Editing a nanobody against a peptidoglycan-binding protein

The target is a peptidoglycan-binding protein from Gammaproteobacteria: MEGLIIDVPRGVTQIGALDVVTLNRGRRDGLLEGNVLAVIKTGETVRDRQTGEPLKIPDEAAGWLMVFRSYDRLSYGLVLKATRSLAVLDKVRNP

The starting nanobody: QVQLVESGGGLVQAGGSLRLSCAASESLSSLILVGWFRQAPGPEREFVATILISNGATYYRNSVKGRFTISRDNAKNTVYLQMNNMKPEDTAVYYCAAVAADPTNPGRVKKYWGQGTQVTVSS

Predicted complex (target, then binder):
């Protein structure tokens, strides 16, 4: 299962432990209350201006969350740990 | 407003055991989850263990899996952390945390922290 964070709390400098995020995956995607997901910062693909070669910046783990409410197509997750501030469009996946 | 009171901390020899208690001022059934975090000298509080109130699901930091067990007693409004086979790196102030739904904003929560209890593991 892969999904995205689609909402985060406003007015918070850094999103971290015990903050709530909204995910674009839910019960139809196999997410249930108590499921834990990794949060991943996806690296961009950039182009080397001299060679034209596409270069992939590596993905990096940014935290973990637990789903505490799951609807058909969306869910709420509670952040357990964040090593970087979490944001909308960060990827979530099974650990 | 939820108040959380930790107890059970202290000094223990490496390999020993302690049980922490977190007494909540309200019924646990009014909460989404209860968890334990810890803070050693240095960086931030780190996640240790959590229990989801609705279905009892638990999750643990990898370094404590198999050694620590989170549990609850709904009649006493208390959550426990049983810590076995303790190691010097477990030395920290342990904090109970609870999360409840915000009744005026369904996508938001209210967070509560206890005052912390010191756990020291000597070699």
């Amino acid at each position: 299962m892969e999904g995205l964070i689609i909402d985060v709390p406003r007015g918070v400098t850094q999103i971290g432990a015990l903050d709530v995020v909204t995910l674009n995956r839910g019960r139809r995607d196999g997410l249930l209350e108590g499921n834990v997901l990794a949060v991943i910062k996806t690296g961009e693909t950039v182009r080397d201006r001299q060679t034209g070669e596409p270069l992939k910046i590596p993905d990096e783990a940014a935290g973990w969350l637990m789903v505490f409410r799951s609807y058909d197509r969306l869910s709420y997750g509670l952040v357990l740990k964040a090593t970087r501030s979490l944001a909308v469009l960060d990827k979530v996946r099974n650990p | 407003q939820v108040q959380l009171v930790e107890s059970g901390g202290g000094l223990v020899q490496a390999g020993g055991s302690l049980r922490l208690s977190c007494a909540a001022s309200e019924s646990l059934s009014s909460l989404i989850l209860v968890g334990w975090f810890r803070q050693a000298p240095g960086p931030e509080r780190e996640f240790v263990a959590t229990i989801l109130i609705s279905n009892g699901a638990t999750y643990y930091r990898n370094s404590v899996k198999g050694r620590f067990t989170i549990s609850r007693d709904n009649a006493k409004n208390t959550v426990y952390l049983q810590m076995n086979n303790m190691k010097p790196e477990d030395t920290a102030v342990y904090y109970c945390a609870a999360v409840a739904a915000d009744p005026t904003n369904p996508g938001r929560v209210k967070k509560y922290w206890g005052q912390g209890t010191q756990v020291t593991v000597s070699s």

The site is a largely hydrophobic face of β-strands, including target Leu18, Val20, Val36, Met66, Phe68, Leu78 and Leu80, along with the acidic Asp19 and Glu33. The nanobody meets it with all three CDR loops and part of its framework. Numbering is sequential along each chain, with no antibody scheme applied. All structures and changes in binding here are computed, not measured.

Trial 1. Serine 54 to tyrosine edits a CDR2 residue that hydrogen-bonds to target Glu33. Against the working design, still the starting nanobody, predicted binding is judged worse. No reliable pose emerges, perhaps because the ring is too bulky here.

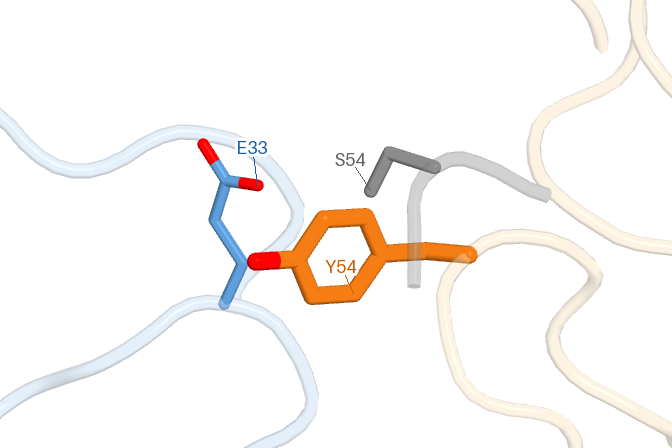
Serine 54 (gray) to tyrosine (orange), with target Glu33 (blue). In every panel, a dashed line is a polar contact in that particular model; some don't hold up in repeat predictions, and the text doesn't count them.

Trial 2. Serine 54 to asparagine replaces the same hydrogen-bonding partner of target Glu33. Predicted binding is about the same, and serine stays. Asn54 only grazes target Gly34, and the pose shifts, gaining hydrophobic contacts through CDR1 while losing others through CDR2 and the framework. The hydrogen bond seems dispensable if the side chain stays modest in size.

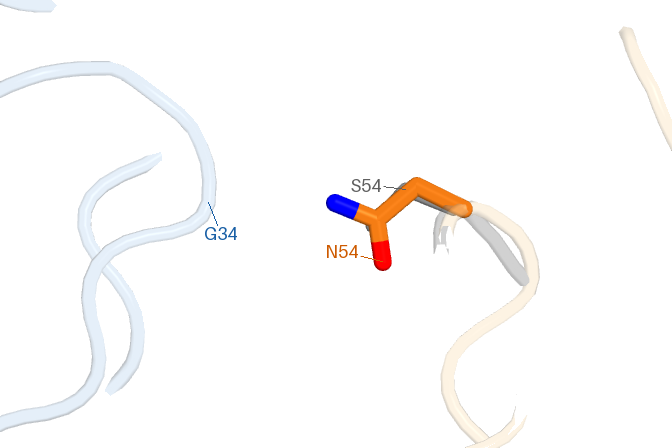
Serine 54 to asparagine near target Gly34, with the old binder overlaid on the new pose.

Trial 3. Valine 99 to tyrosine enlarges a CDR3 side chain resting on target Leu78. The variant is expected to bind far worse and has no dependable pose. The space against the leucine probably cannot take a ring.

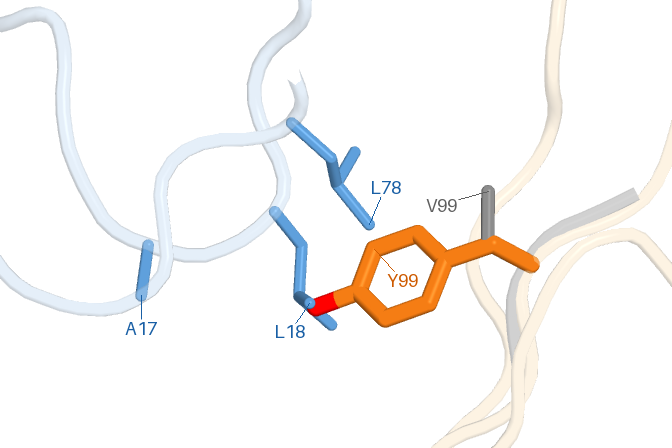
Valine 99 to tyrosine, overlaid on the earlier pose, with target Ala17, Leu18 and Leu78.

Trial 4. Asparagine 55 to arginine changes a CDR2 residue hydrogen-bonded to the backbone of target Glu33. The variant roughly matches the working design in predicted binding and is not kept. Arg55 lies against Glu33 without forming a salt bridge, and binder Arg108 loses its bridge to target Asp7. Opposite charges side by side need not bring a gain.

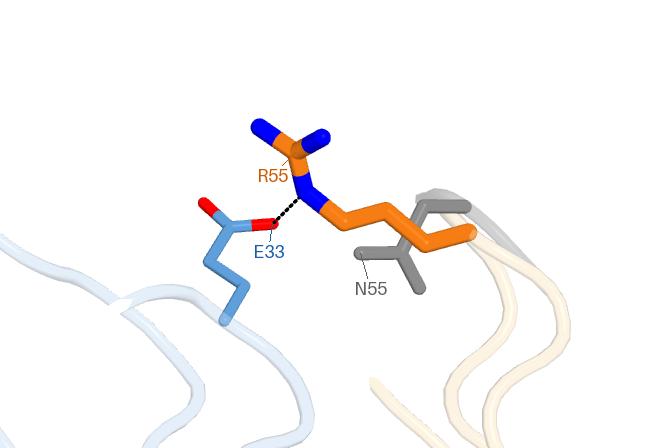
Asparagine 55 to arginine, with target Glu33.

Trial 5. Leucine 52 to lysine alters a CDR2 side chain nestled against target Glu33, Met66 and Phe68. Computed binding is judged worse, with the pose unresolved. Even with a glutamate nearby, a charge probably sits poorly against methionine and phenylalanine.

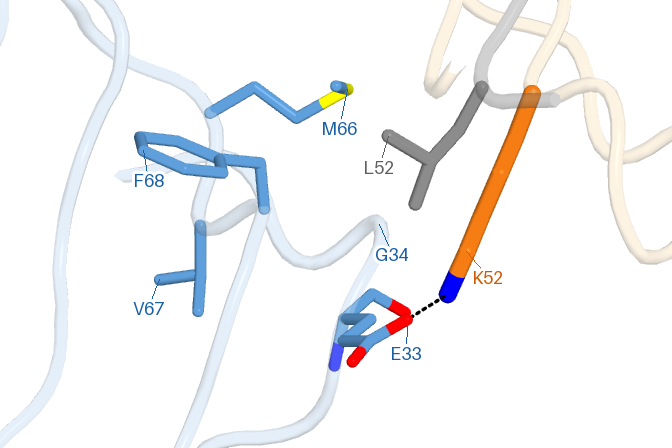
Leucine 52 to lysine, with target Glu33, Met66 and Phe68.

Trial 6. Lysine 111 to arginine concerns a CDR3 residue that leans on target Leu18 and forms a salt bridge with Asp19. Predicted binding is weaker. Arginine keeps both interactions and adds a hydrogen bond to the Leu18 backbone, so the contacts do not explain the loss.

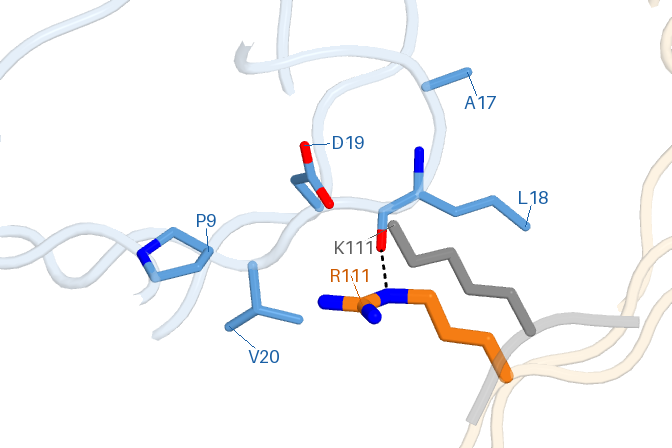
Lysine 111 to arginine, with target Leu18, Asp19 and Val20.

Trial 7. Valine 99 to tryptophan puts the largest side chain at the contact with target Leu78. Binding is expected to be much poorer, and no convincing pose is found. As with tyrosine, crowding is the likely cause.

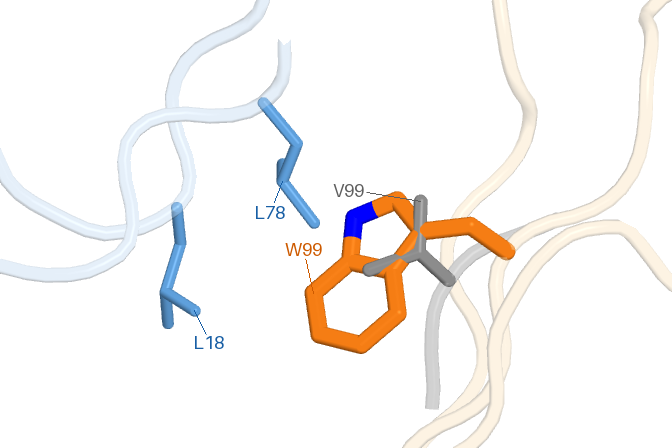
Valine 99 to tryptophan, with target Leu18 and Leu78.

Trial 8. Glycine 107 to phenylalanine adds a side chain where CDR3 just brushes target Val20 and Tyr76. The variant falls far below the working design in predicted binding, and its placement is uncertain. There may be no room, or the loop may need backbone angles that suit only glycine.

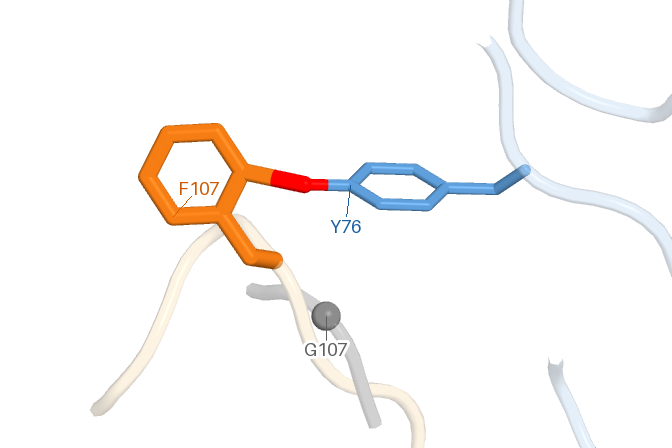
Glycine 107 to phenylalanine, with target Tyr76.

Trial 9. Tyrosine 59 to isoleucine replaces a CDR2 ring lying on target Val36 and Leu80. Modelled binding is judged worse. Ile59 keeps both contacts and reaches target Met66, but binder Thr50 loses its own contact with that methionine. The flat ring may cover this patch better than a branched chain does.

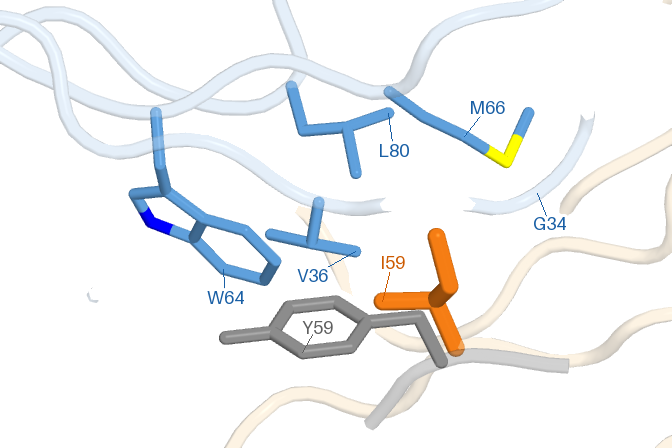
Tyrosine 59 to isoleucine, with target Val36, Met66 and Leu80.

Trial 10. Alanine 101 to serine adds a hydroxyl at a CDR3 position with no consistent target contact. Predicted binding is stronger, and this becomes the working design. Ser101 lightly touches target Arg69, while the bridge from binder Arg108 to target Asp7 disappears. These contacts hardly explain the gain, though a hydroxyl may suit the polar neighbor.

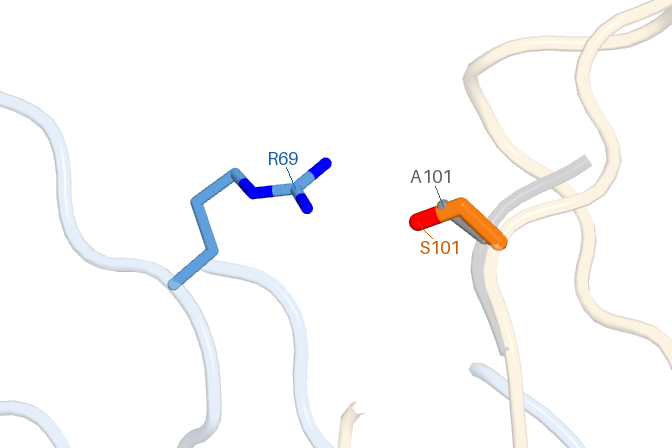
Alanine 101 to serine, with target Arg69.

Trial 11. Leucine 52 to lysine returns, now alongside Ser101, with the leucine still against target Glu33, Met66 and Phe68. The variant is expected to bind far worse, again without a settled pose. A loss in both backgrounds suggests that this spot needs its hydrophobic side chain.

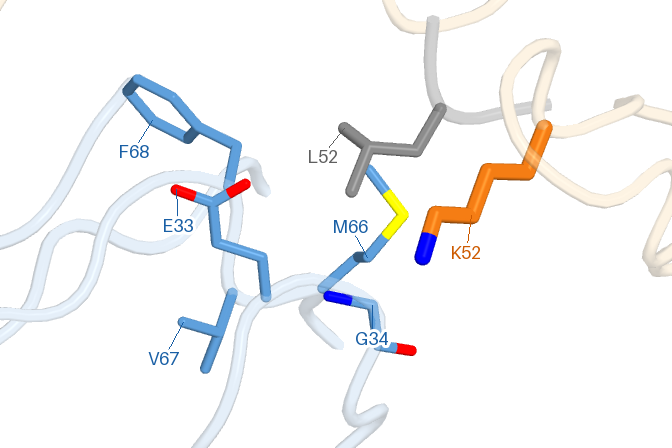
Leucine 52 to lysine in the Ser101 design, with target Glu33, Met66 and Phe68.

Trial 12. Valine 99 to aspartate places a charge where the valine now touches both target Leu18 and Leu78. The variant badly trails the working design in predicted binding and yields no trustworthy pose. Burying a carboxylate against leucines is probably costly. Taken with the two aromatics, this suggests the position must be both compact and nonpolar.

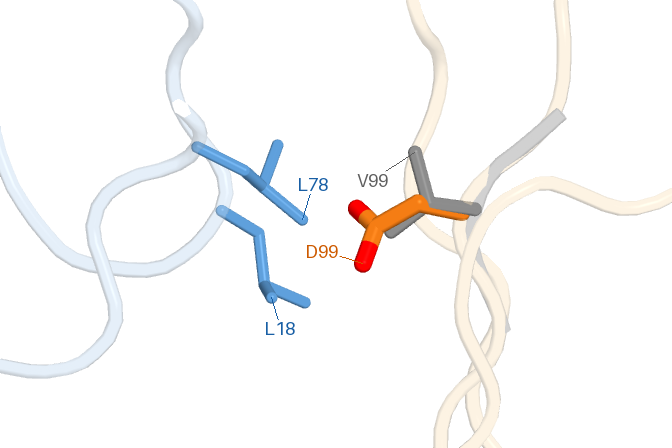
Valine 99 to aspartate, overlaid on the earlier pose, with target Leu18 and Leu78.

Trial 13. Arginine 108 to asparagine changes a CDR3 residue that by now only skims target Arg10. Computed binding is judged better, and the edit joins Ser101 in the working design. Asn108 makes a glancing contact with target Pro9. With the salt bridge already gone, removing a positive charge near Arg10 may relieve repulsion.

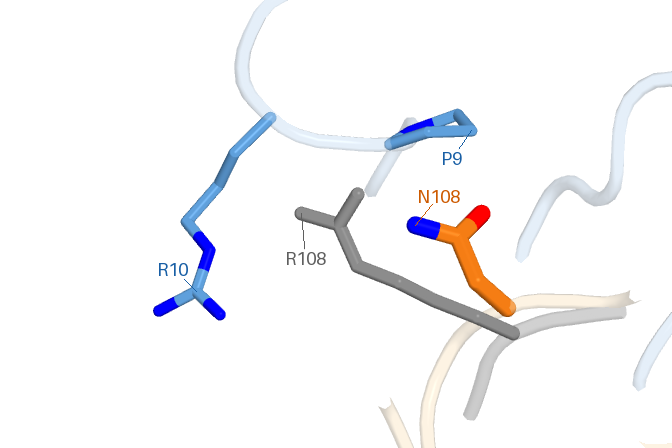
Arginine 108 to asparagine, with target Pro9 and Arg10.

Trial 14. Valine 109 to leucine lengthens a CDR3 side chain seated on target Val20. Predicted binding is weaker. Leu109 keeps Val20 and reaches target Phe68, and framework Phe37 picks up target Ala17. The added contacts leave the loss unexplained, although the longer chain might strain the loop.

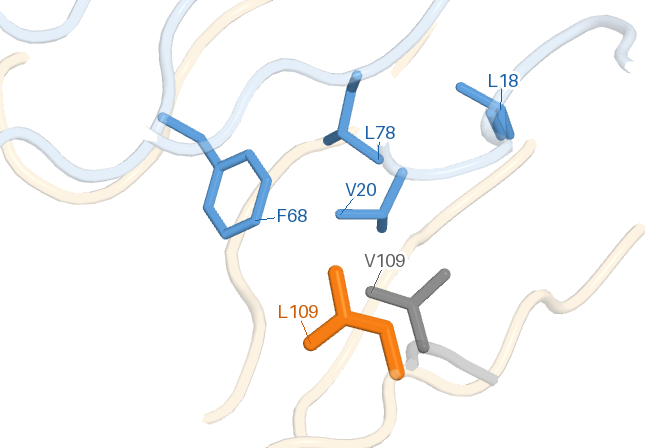
Valine 109 to leucine, with target Val20 and Phe68.

Trial 15. Threonine 104 to glycine removes a CDR3 side chain that makes no lasting contact with the target. The variant is expected to bind better, and the edit is carried forward. Gly104 also stays clear of the target, but binder Pro106 now settles onto target Phe68 and Tyr76. Glycine's backbone freedom probably lets the loop bring the proline to these rings.

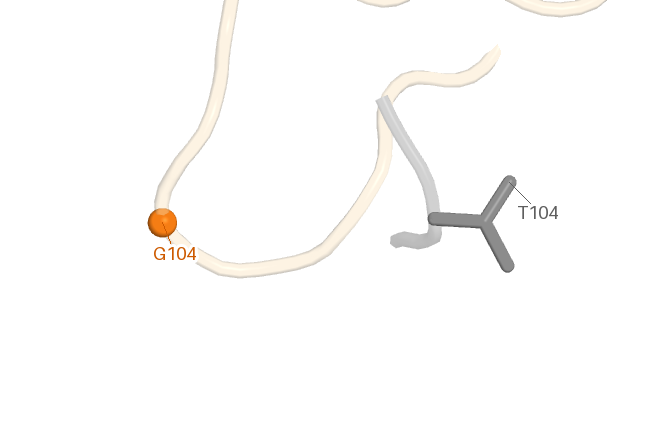
Threonine 104 to glycine, with the old binder overlaid on the new pose and no target residue close enough to draw.

Trial 16. Leucine 52 to threonine shortens the side chain spanning target Glu33, Met66 and Phe68. The variant greatly underperforms the working design in predicted binding. Thr52 retains only Met66, and the pose shifts: CDR3 gains contacts, but binder Phe47 and Thr50 lose target Leu80, and Thr50 also loses Met66. Like lysine, threonine apparently cannot supply leucine's hydrophobic fit.

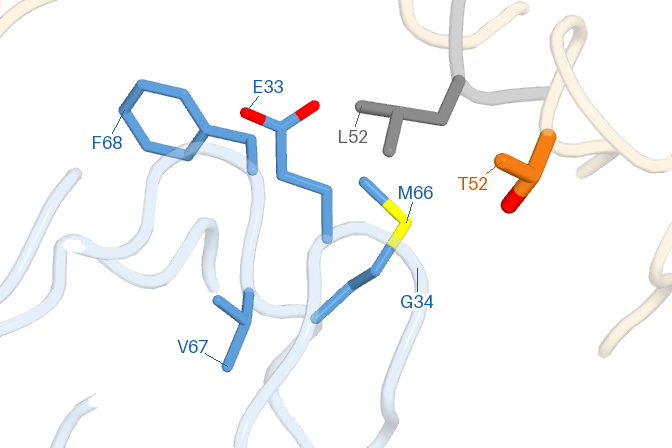
Leucine 52 to threonine, with target Glu33, Met66 and Phe68.

Trial 17. Aspartate 102 to glutamate extends a CDR3 acid that has no regular partner on the target. Modelled binding is judged about equivalent, so aspartate stays. Glutamate finds no partner either, and with the charge unchanged there is presumably little to tell them apart.

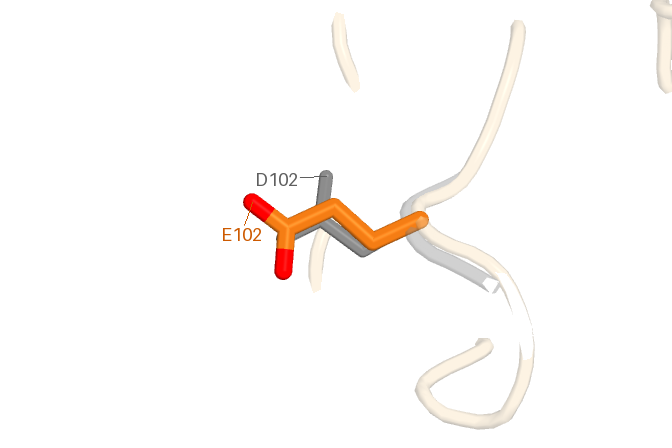
Aspartate 102 to glutamate, with no target residue close enough to draw.

Trial 18. Proline 106 to isoleucine replaces the CDR3 residue lying on target Phe68 and Tyr76. Predicted binding is essentially unchanged, and proline is retained. Ile106 keeps both contacts and adds target Arg69, suggesting that nonpolar surface matters more here than proline's rigidity.

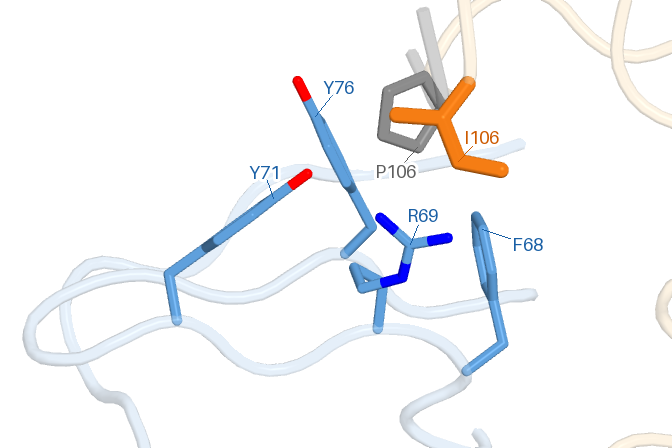
Proline 106 to isoleucine, with target Phe68, Arg69 and Tyr76.

The best design overall comes from trial 15 and carries alanine 101 to serine, threonine 104 to glycine and arginine 108 to asparagine. It is predicted to bind far better than the start, with a confidently modelled interface.

Its sequence: QVQLVESGGGLVQAGGSLRLSCAASESLSSLILVGWFRQAPGPEREFVATILISNGATYYRNSVKGRFTISRDNAKNTVYLQMNNMKPEDTAVYYCAAVASDPGNPGNVKKYWGQGTQVTVSS

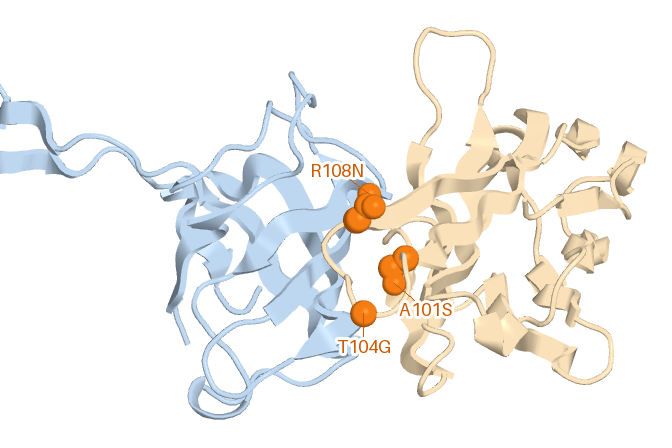
The final complex, with the target pale blue, the binder pale orange and the changed side chains as orange spheres.

The predictions favor a binder that covers the target's hydrophobic strands with closely fitting side chains. Position 52 wants leucine's nonpolar reach across target Met66 and Phe68, and position 99 a compact nonpolar residue against target Leu18 and Leu78. Tyr59 suits target Val36 and Leu80, Val109 suits target Val20, and Lys111 is preferred to arginine at target Asp19. Binder Ile32, Leu33, Phe37, Phe47, Thr50 and Trp113 complete the packing, though none was varied.

Around that core, the predictions favor a modest polar residue at binder position 54 and a CDR3 with serine at 101, glycine at 104, neutral asparagine at 108, and proline or isoleucine at 106 against target Phe68 and Tyr76. They argue against aromatic bulk at 54, 99 and 107, charge at 52 and 99, and shortening 52. Extra contacts alone are a poor guide: every predicted gain comes from a CDR3 position that itself has little or no contact with the target.